Substitutions in a minibinder for a Leptospiraceae DUF1795 protein

The target is a DUF1795 domain-containing protein from a Leptospiraceae bacterium.

Target sequence: MSAESGSGPRTVVFRGTFFQLQLPDHWEHEIVENIPAFFDPDGNGVLQIAATRSPSGAYDIAEQMRTYLEQNRLEFLEDRVMSFERPDGSRCLACEFVRDNRFWLVHMIALGSRLLIVLYNADQVPDAASIQEVVGVIQSVQFLVEEATES

Starting minibinder: SLTLREILERLYERRERAEESGTRYSPTQIQILDFLIGLVEKELEEAEESGEDDDEELEVDGDKPFLNFSRRR

Computed backbone of the complex, before any changes:
Amino acid sequence: MSAESGSGPRTVVFRGTFFQLQLPDHWEHEIVENIPAFFDPDGNGVLQIAATRSPSGAYDIAEQMRTYLEQNRLEFLEDRVMSFERPDGSRCLACEFVRDNRFWLVHMIALGSRLLIVLYNADQVPDAASIQEVVGVIQSVQFLVEEATES
Amino acid sequence: SLTLREILERLYERRERAEESGTRYSPTQIQILDFLIGLVEKELEEAEESGEDDDEELEVDGDKPFLNFSRRR
Repeated sequence: MSAESGSGPRTVVFRGTFFQLQLPDHWEHEIVENIPAFFDPDGNGVLQIAATRSPSGAYDIAEQMRTYLEQNRLEFLEDRVMSFERPDGSRCLACEFVRDNRFWLVHMIALGSRLLIVLYNADQVPDAASIQEVVGVIQSVQFLVEEATES
Repeated sequence: SLTLREILERLYERRERAEESGTRYSPTQIQILDFLIGLVEKELEEAEESGEDDDEELEVDGDKPFLNFSRRR
């Protein structure tokens, strides 16, 4: 008998080594060469998340977002990038763009020396319900245990 | 244990496989790998400028999407 699935929208917990998140129970996941991918099998998009740790200290998250955008031949525009602090004290930069008929939603989430690179890609612009579902999954992301030692 | 150069070589190989396979995961996989490659290249440049060895240890498990860079002891 599972107590974890008894209230609210039905979700399943994915627990990796460095982060966890909650997926709607109809989503699936696959580990693609050590990078987990999450997706609705009936949908048009894939969410992938990678984690890194800096050996030299805390990440400059704006520099990381700018580097990512430049690697993809996109300009970093401050008014097109959302910046906010998450409840766990991590900082997040988020943006979205369309390129070559593909929709991208990008989050960079940093807590001290840890960085999550969160990419969602779909082959068309998702409807509002699909976007809300994806954002909900991203919002459910939590750094695991060892992040709590830095305050 | 892998050096930064060995990690970089493996990332390039993974990127090539992602590009060749053309799966639904390839677009996100390629962009993540390009970003990680950039991070490792930056660490290599800093190590060479400081004269430190590039000997790093990373733990890679099947469900670990995490690269942990550490400086020399």

Every structure and binding outcome here was predicted, and none was measured.

The first trial was F66E/S70F, in a binder loop where Phe66 grazed the target's Ala51 and Thr52 and Ser70 had no lasting contact. The pair was predicted to be neutral, so the starting design remained the running best. The pose shifted, but Glu66 only brushed the target's Phe14 and Phe70 found no partner, suggesting that neither position contributed much.

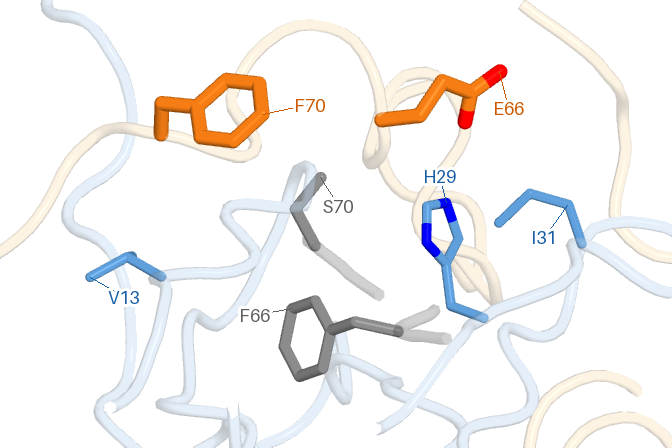
F66E/S70F near target Val13, His29 and Ile31, with the old binder overlaid on the new pose, old side chains gray, new ones orange and target residues blue. Only one of the repeated predictions is pictured each time, with dashes for its possible hydrogen bonds; a bond that most other predictions lack is treated as absent in the text.

Next came Q29T/G62K. Gln29, in the binder's second helix, hydrogen-bonded to the target's Gln48 and the backbone of Val32, while loop residue Gly62 hardly touched the target. By the model, this variant was more likely to bind, and it became the running best. Thr29 kept the bonds to Gln48 and packed against Val32 and Glu33, and binder Leu33 gained contact with target Ile35. Lys62 made no stable contact, so the compact threonine is the likelier cause, though it was not tested alone.

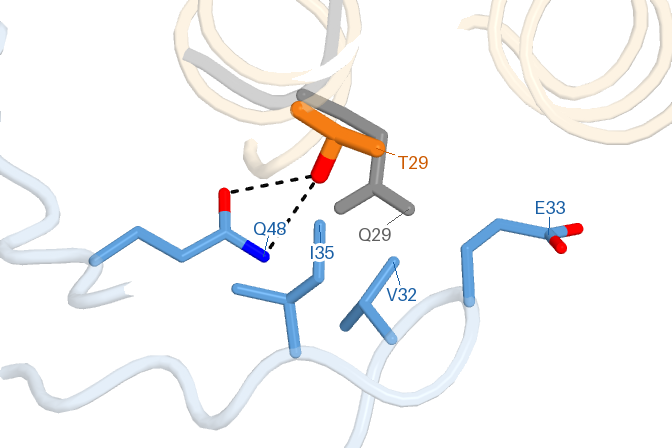
Q29T with target Val32, Glu33, Ile35 and Gln48.

In P27A/Q31R/K42R/N68F, the binder's Pro27 had rested on target Arg102 and Trp104, Gln31 had hydrogen-bonded to Tyr68 and Asn72, Lys42 had paired with Glu63, and Asn68 had touched Phe18. The set was predicted to be deleterious. Despite new contacts from Arg42 and Phe68, Arg31 lost target Tyr68, the salt bridge disappeared, and the binder's Thr28 lost its hydrogen bond to target Gln48. Together these losses may have loosened the second helix.

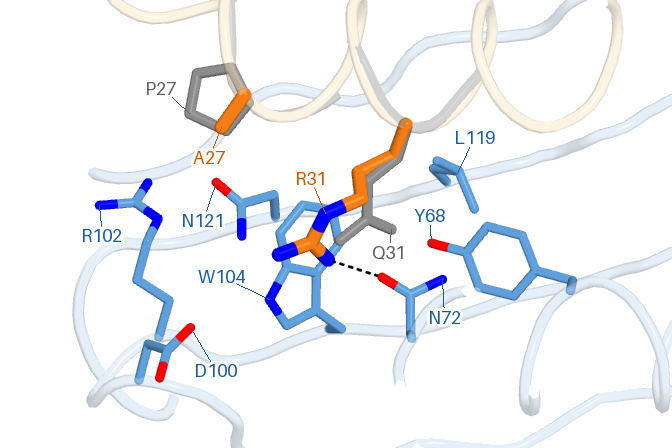
Q31R and P27A with target Tyr68, Asn72, Arg102 and Trp104.

Y25F/E59P/D61N/N68R changed the binder's Tyr25, which lay in the second helix against target Glu30, Val32, Ala37, Phe39 and Val46, along with three loop residues, of which only Asn68 touched the target, at Phe18. The model rated the result more likely to bind, and all four substitutions joined the running best. Phe25 kept the same neighbors, and the new loop residues made no lasting contacts. This mostly nonpolar patch may prefer a ring without a hydroxyl, although the loop changes could also have helped.

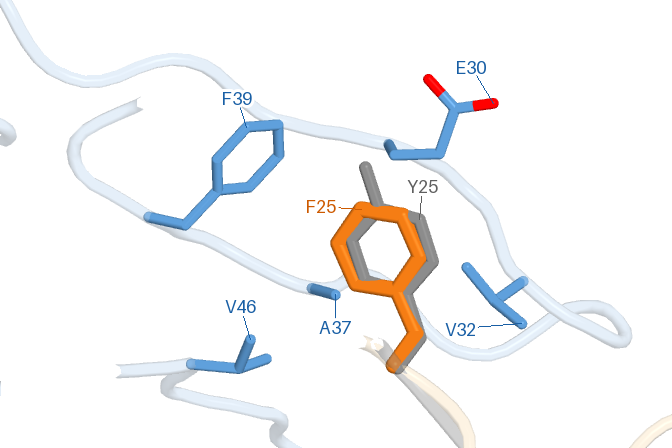
Y25F with target Glu30, Val32, Ala37, Phe39 and Val46.

R17F/T28V/F35Y/L39Y involved both binder helices. Arg17 had formed a salt bridge with target Glu33, Thr28 had bonded to Gln48, Phe35 had nestled among Tyr68, Met108, Leu115 and Ile117, and Leu39 had skimmed Gln64. The predicted effect was strongly deleterious. No reliable pose emerged, so any explanation is tentative, but the set removed a charge and a hydrogen-bonding hydroxyl while adding a polar group to a largely hydrophobic pocket.

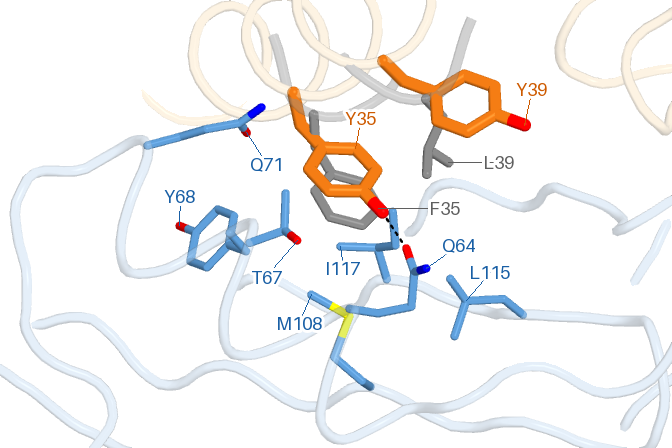
F35Y and L39Y with target Gln64, Tyr68, Met108, Leu115 and Ile117.

The next trial was R24W/Q31K/L36V/D63T. The binder's Arg24, in the loop before the second helix, packed on target Phe39 and Val46 and hydrogen-bonded to the backbone of Asp40, Gly43 and Gly45. Binder Gln31 bonded to target Tyr68 and Asn72, while Leu36 and Asp63 made only glancing contacts. This design was less likely to bind, by the model. In a shifted pose, Trp24 kept the packing without the backbone bonds, Lys31 lost Tyr68, and binder Thr28 lost its bond to Gln48. Tryptophan probably could not replace arginine's fan of hydrogen-bond donors.

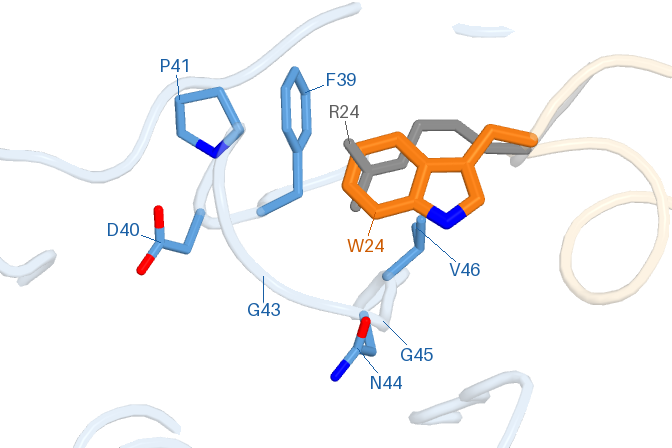
R24W with target Phe39, Asp40, Gly43, Gly45 and Val46.

R24S/T28W/T29Y/F35T replaced the binder's Arg24, which held the target loop around Gly43, both threonines bonded to target Gln48, and Phe35 in the pocket by Ile117. The model made this variant far less likely to bind and could not place it with confidence. Large rings may have crowded Gln48 while small side chains left gaps on either side.

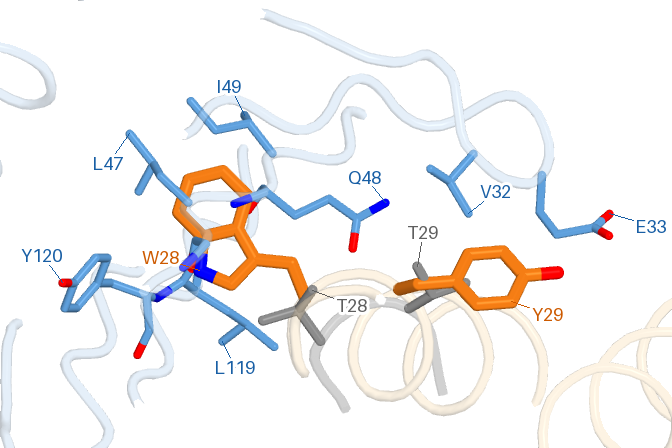
T28W and T29Y, overlaid on the earlier design's pose, with target Val32, Glu33, Gln48 and Leu119.

R14K/A18Y/F69Y/R72K turned to the first helix, where binder Arg14 bonded to the backbone of target Glu33 and Ala18 grazed the same residue. The binder's Phe69 and Arg72 had no regular partners. The combination was predicted to be deleterious. Lys14 kept the bond and Tyr18 packed on target Val32 and Glu33, but the pose moved and binder Arg17, Thr28 and Leu33 each lost packing. Extra bulk at position 18 may have nudged the binder aside.

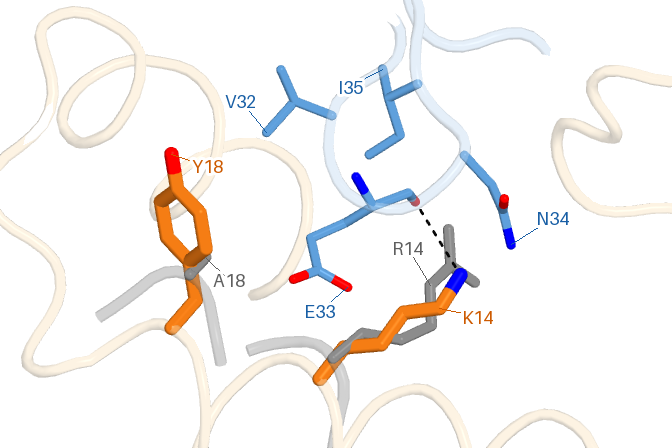
R14K and A18Y with target Val32, Glu33, Asn34 and Ile35.

R14Y/A18I/F69M/R72Q revisited those positions, the first two beside target Glu33 and the others free of lasting contact. Binding was again less likely, by the model. Tyr14 hydrogen-bonded to target Asn34, Ile18 packed on Glu33 and Met69 brushed Ala51, but binder Thr28 lost its bond to Gln48 and its packing on Trp104 and Asn121. As before, added contact from the first helix seemed to come at the expense of the second.

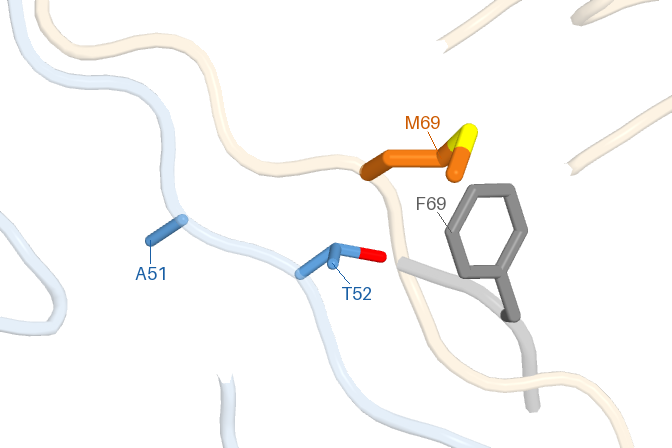
F69M near target Ala51 and Thr52, with the old binder overlaid on the new pose.

R24E/F35T changed the binder arginine that bonded to the target's loop backbone and the phenylalanine lodged between target Tyr68 and Ile117. The pair was predicted to be strongly deleterious. The pose shifted, Glu24 had no stable contact, and Thr35 reached only Ile117. Glutamate cannot donate hydrogen bonds to backbone carbonyls, and threonine was probably too small for the pocket.

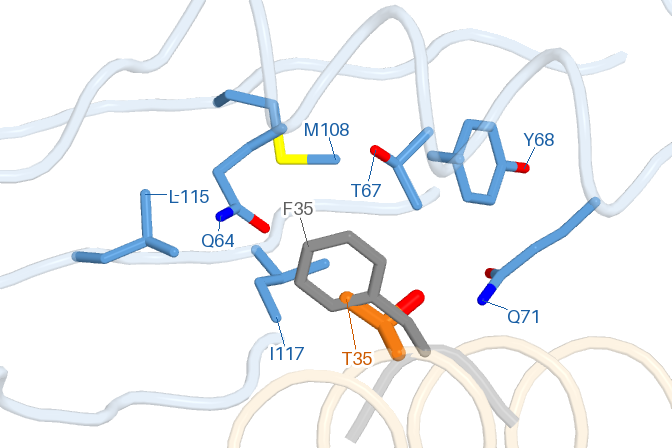
F35T with target Tyr68, Met108, Leu115 and Ile117.

F25Y/T29Q restored two starting residues, replacing the binder's Phe25 on the patch around target Phe39 and Thr29 beside Gln48. By the model, the variant was much less likely to bind. Tyr25 bonded to target Glu30 but left Phe39, Gln29 lost its backbone bond to Gln48, and in the shifted pose binder Arg24 let go of Gly43 and Gly45. This supports Phe25 and Thr29 as contributors to the earlier gains, without separating their effects.

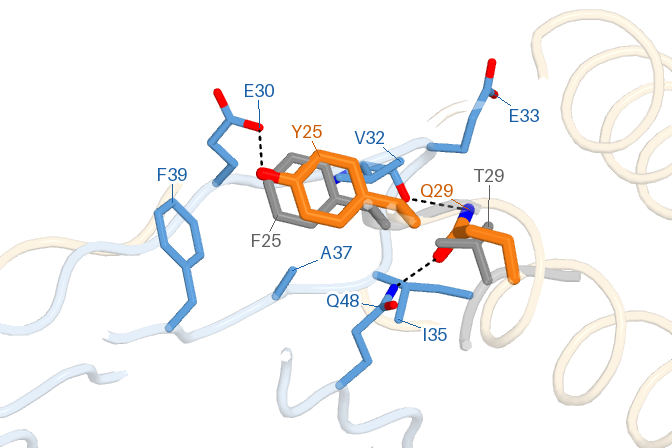
F25Y and T29Q with target Glu30, Val32, Phe39 and Gln48.

In L39K/K64Q, the binder's Leu39 had lightly touched target Thr52, Tyr59 and Gln64, and its Lys64 had grazed Phe18. The predicted effect was neutral, leaving the running best unchanged. Lys39 hydrogen-bonded to target Gln64 and the binder's new Gln64 packed on Phe18 as the pose shifted. Such peripheral contacts apparently added little.

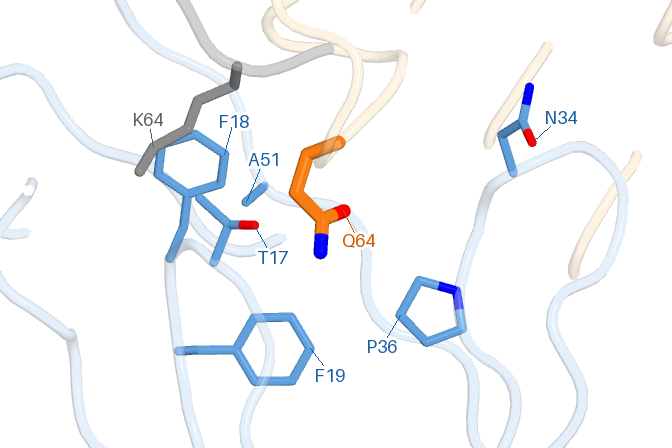
K64Q near target Thr17, Phe18 and Asn34, with the old binder overlaid on the new pose.

F66Y/L67I altered the binder's long loop, where Phe66 now leaned on target Ile35 and Leu67 had no consistent contact. The model found binding about as likely as before. The pose shifted, Tyr66 lay against target Thr17, and Ile67 remained free. This loop seemed able to change partners at little cost.

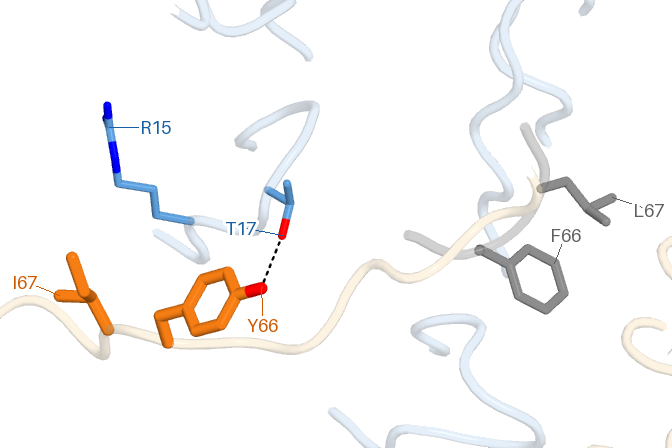
F66Y and L67I near target Arg15 and Thr17, with the old binder overlaid on the new pose.

K64I/F69H stayed in that loop, where binder Lys64 just reached target Phe18 and Phe69 held nothing steadily. These substitutions were predicted to be neutral. Neither new side chain engaged the target, consistent with a minor role for both positions, although binder Thr28 lost its packing on Asn121.

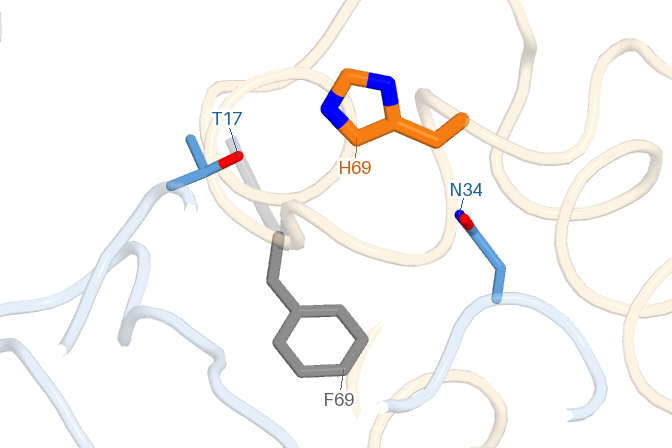
F69H near target Thr17 and Asn34, with the old binder overlaid on the new pose.

R24E/K64Y combined changes to binder Arg24, bonded to the backbone of target Asp40, Gly43 and Gly45, and Lys64, at the edge of Phe18. Binding became far less likely, by the model. Tyr64 packed on Phe18 in a shifted pose, but Glu24 merely brushed Val46. Since position 64 had tolerated other substitutions, reversing the charge at position 24 is the probable cause.

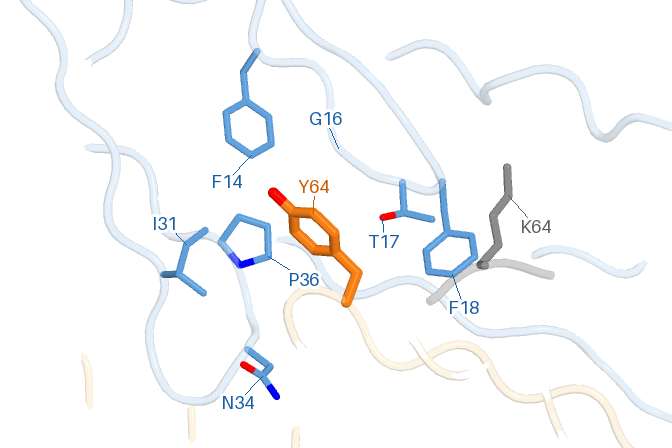
K64Y near target Thr17, Phe18 and Asn34, with the old binder overlaid on the new pose.

P27Y/E43I sat toward opposite ends of the second helix, where binder Pro27 packed on target Trp104 and Glu43 on Pro55. The prediction was neutral. Ile43 kept its contact and Tyr27 spread across target Arg102, Trp104 and Asn121, but the pose shifted and binder Thr28 lost Trp104. The gain and loss may have canceled.

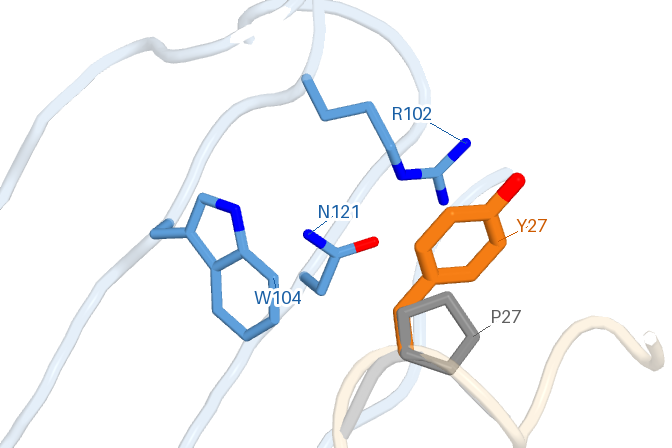
P27Y with target Arg102, Trp104 and Asn121.

R24Y/F25G/L33M/F35I replaced binder Arg24 and Phe25, both against target Phe39 and Val46, Leu33 on Ile35, and Phe35 in its pocket. The set was predicted to be highly deleterious. Met33 kept its contact, but Tyr24 moved to target Asn44 and Gly45, Gly25 left its patch nearly bare, and Ile35 of the binder reached only Tyr68 and Ile117. New packing from binder Leu36 and Leu39 in the shifted pose apparently could not make up for these losses.

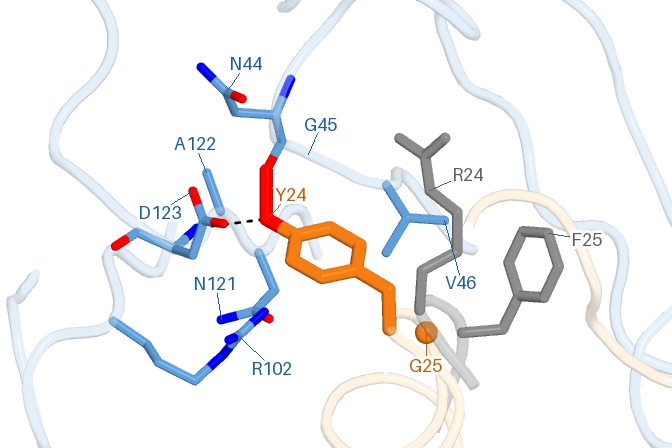
R24Y and F25G with target Asn44, Gly45 and Val46.

The best design overall came from the fourth trial and carried Y25F/Q29T/E59P/D61N/G62K/N68R. By the model, it was more likely to bind than the starting design, with a confidently predicted interface.

Final minibinder: SLTLREILERLYERRERAEESGTRFSPTTIQILDFLIGLVEKELEEAEESGEDDDEELPVNKDKPFLRFSRRR

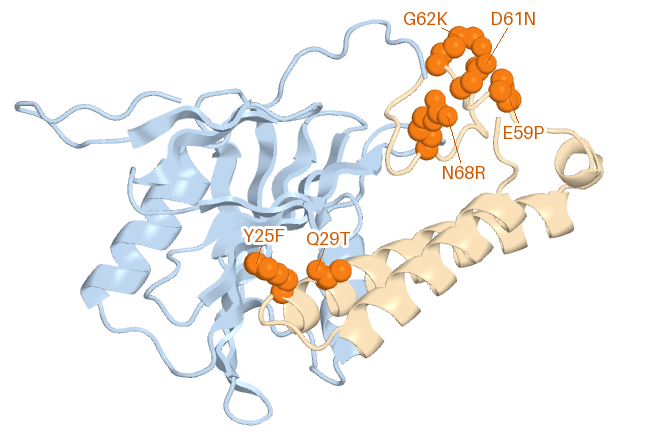
The final complex, with the target pale blue, the binder pale orange and side chains that differ from the start as orange spheres.

The predictions favor an interface carried by the binder's second helix and the residue just before it, though substitutions were always tested in groups. They favor arginine at position 24 to bond to the target's loop backbone, phenylalanine at 25 for the patch around Val32 and Phe39, and small polar threonines at 28 and 29 to hold Gln48. Binder Gln31 suits target Tyr68 and Asn72, and Phe35 fills the pocket lined by Tyr68, Met108, Leu115 and Ile117. Binder Ile32, never varied, packs between these sites, while Arg14 and Arg17 hold target Glu33 from the first helix.

The predictions argue against replacing Arg24, especially with an acid, and against shrinking Phe25 or Phe35, restoring Tyr25 and Gln29 together, putting long basic side chains at 31, or adding bulk at 18, 28 and 29. Much of the binder's C-terminal loop appeared tolerant, and new contacts at the edge of the interface brought no clear predicted gain.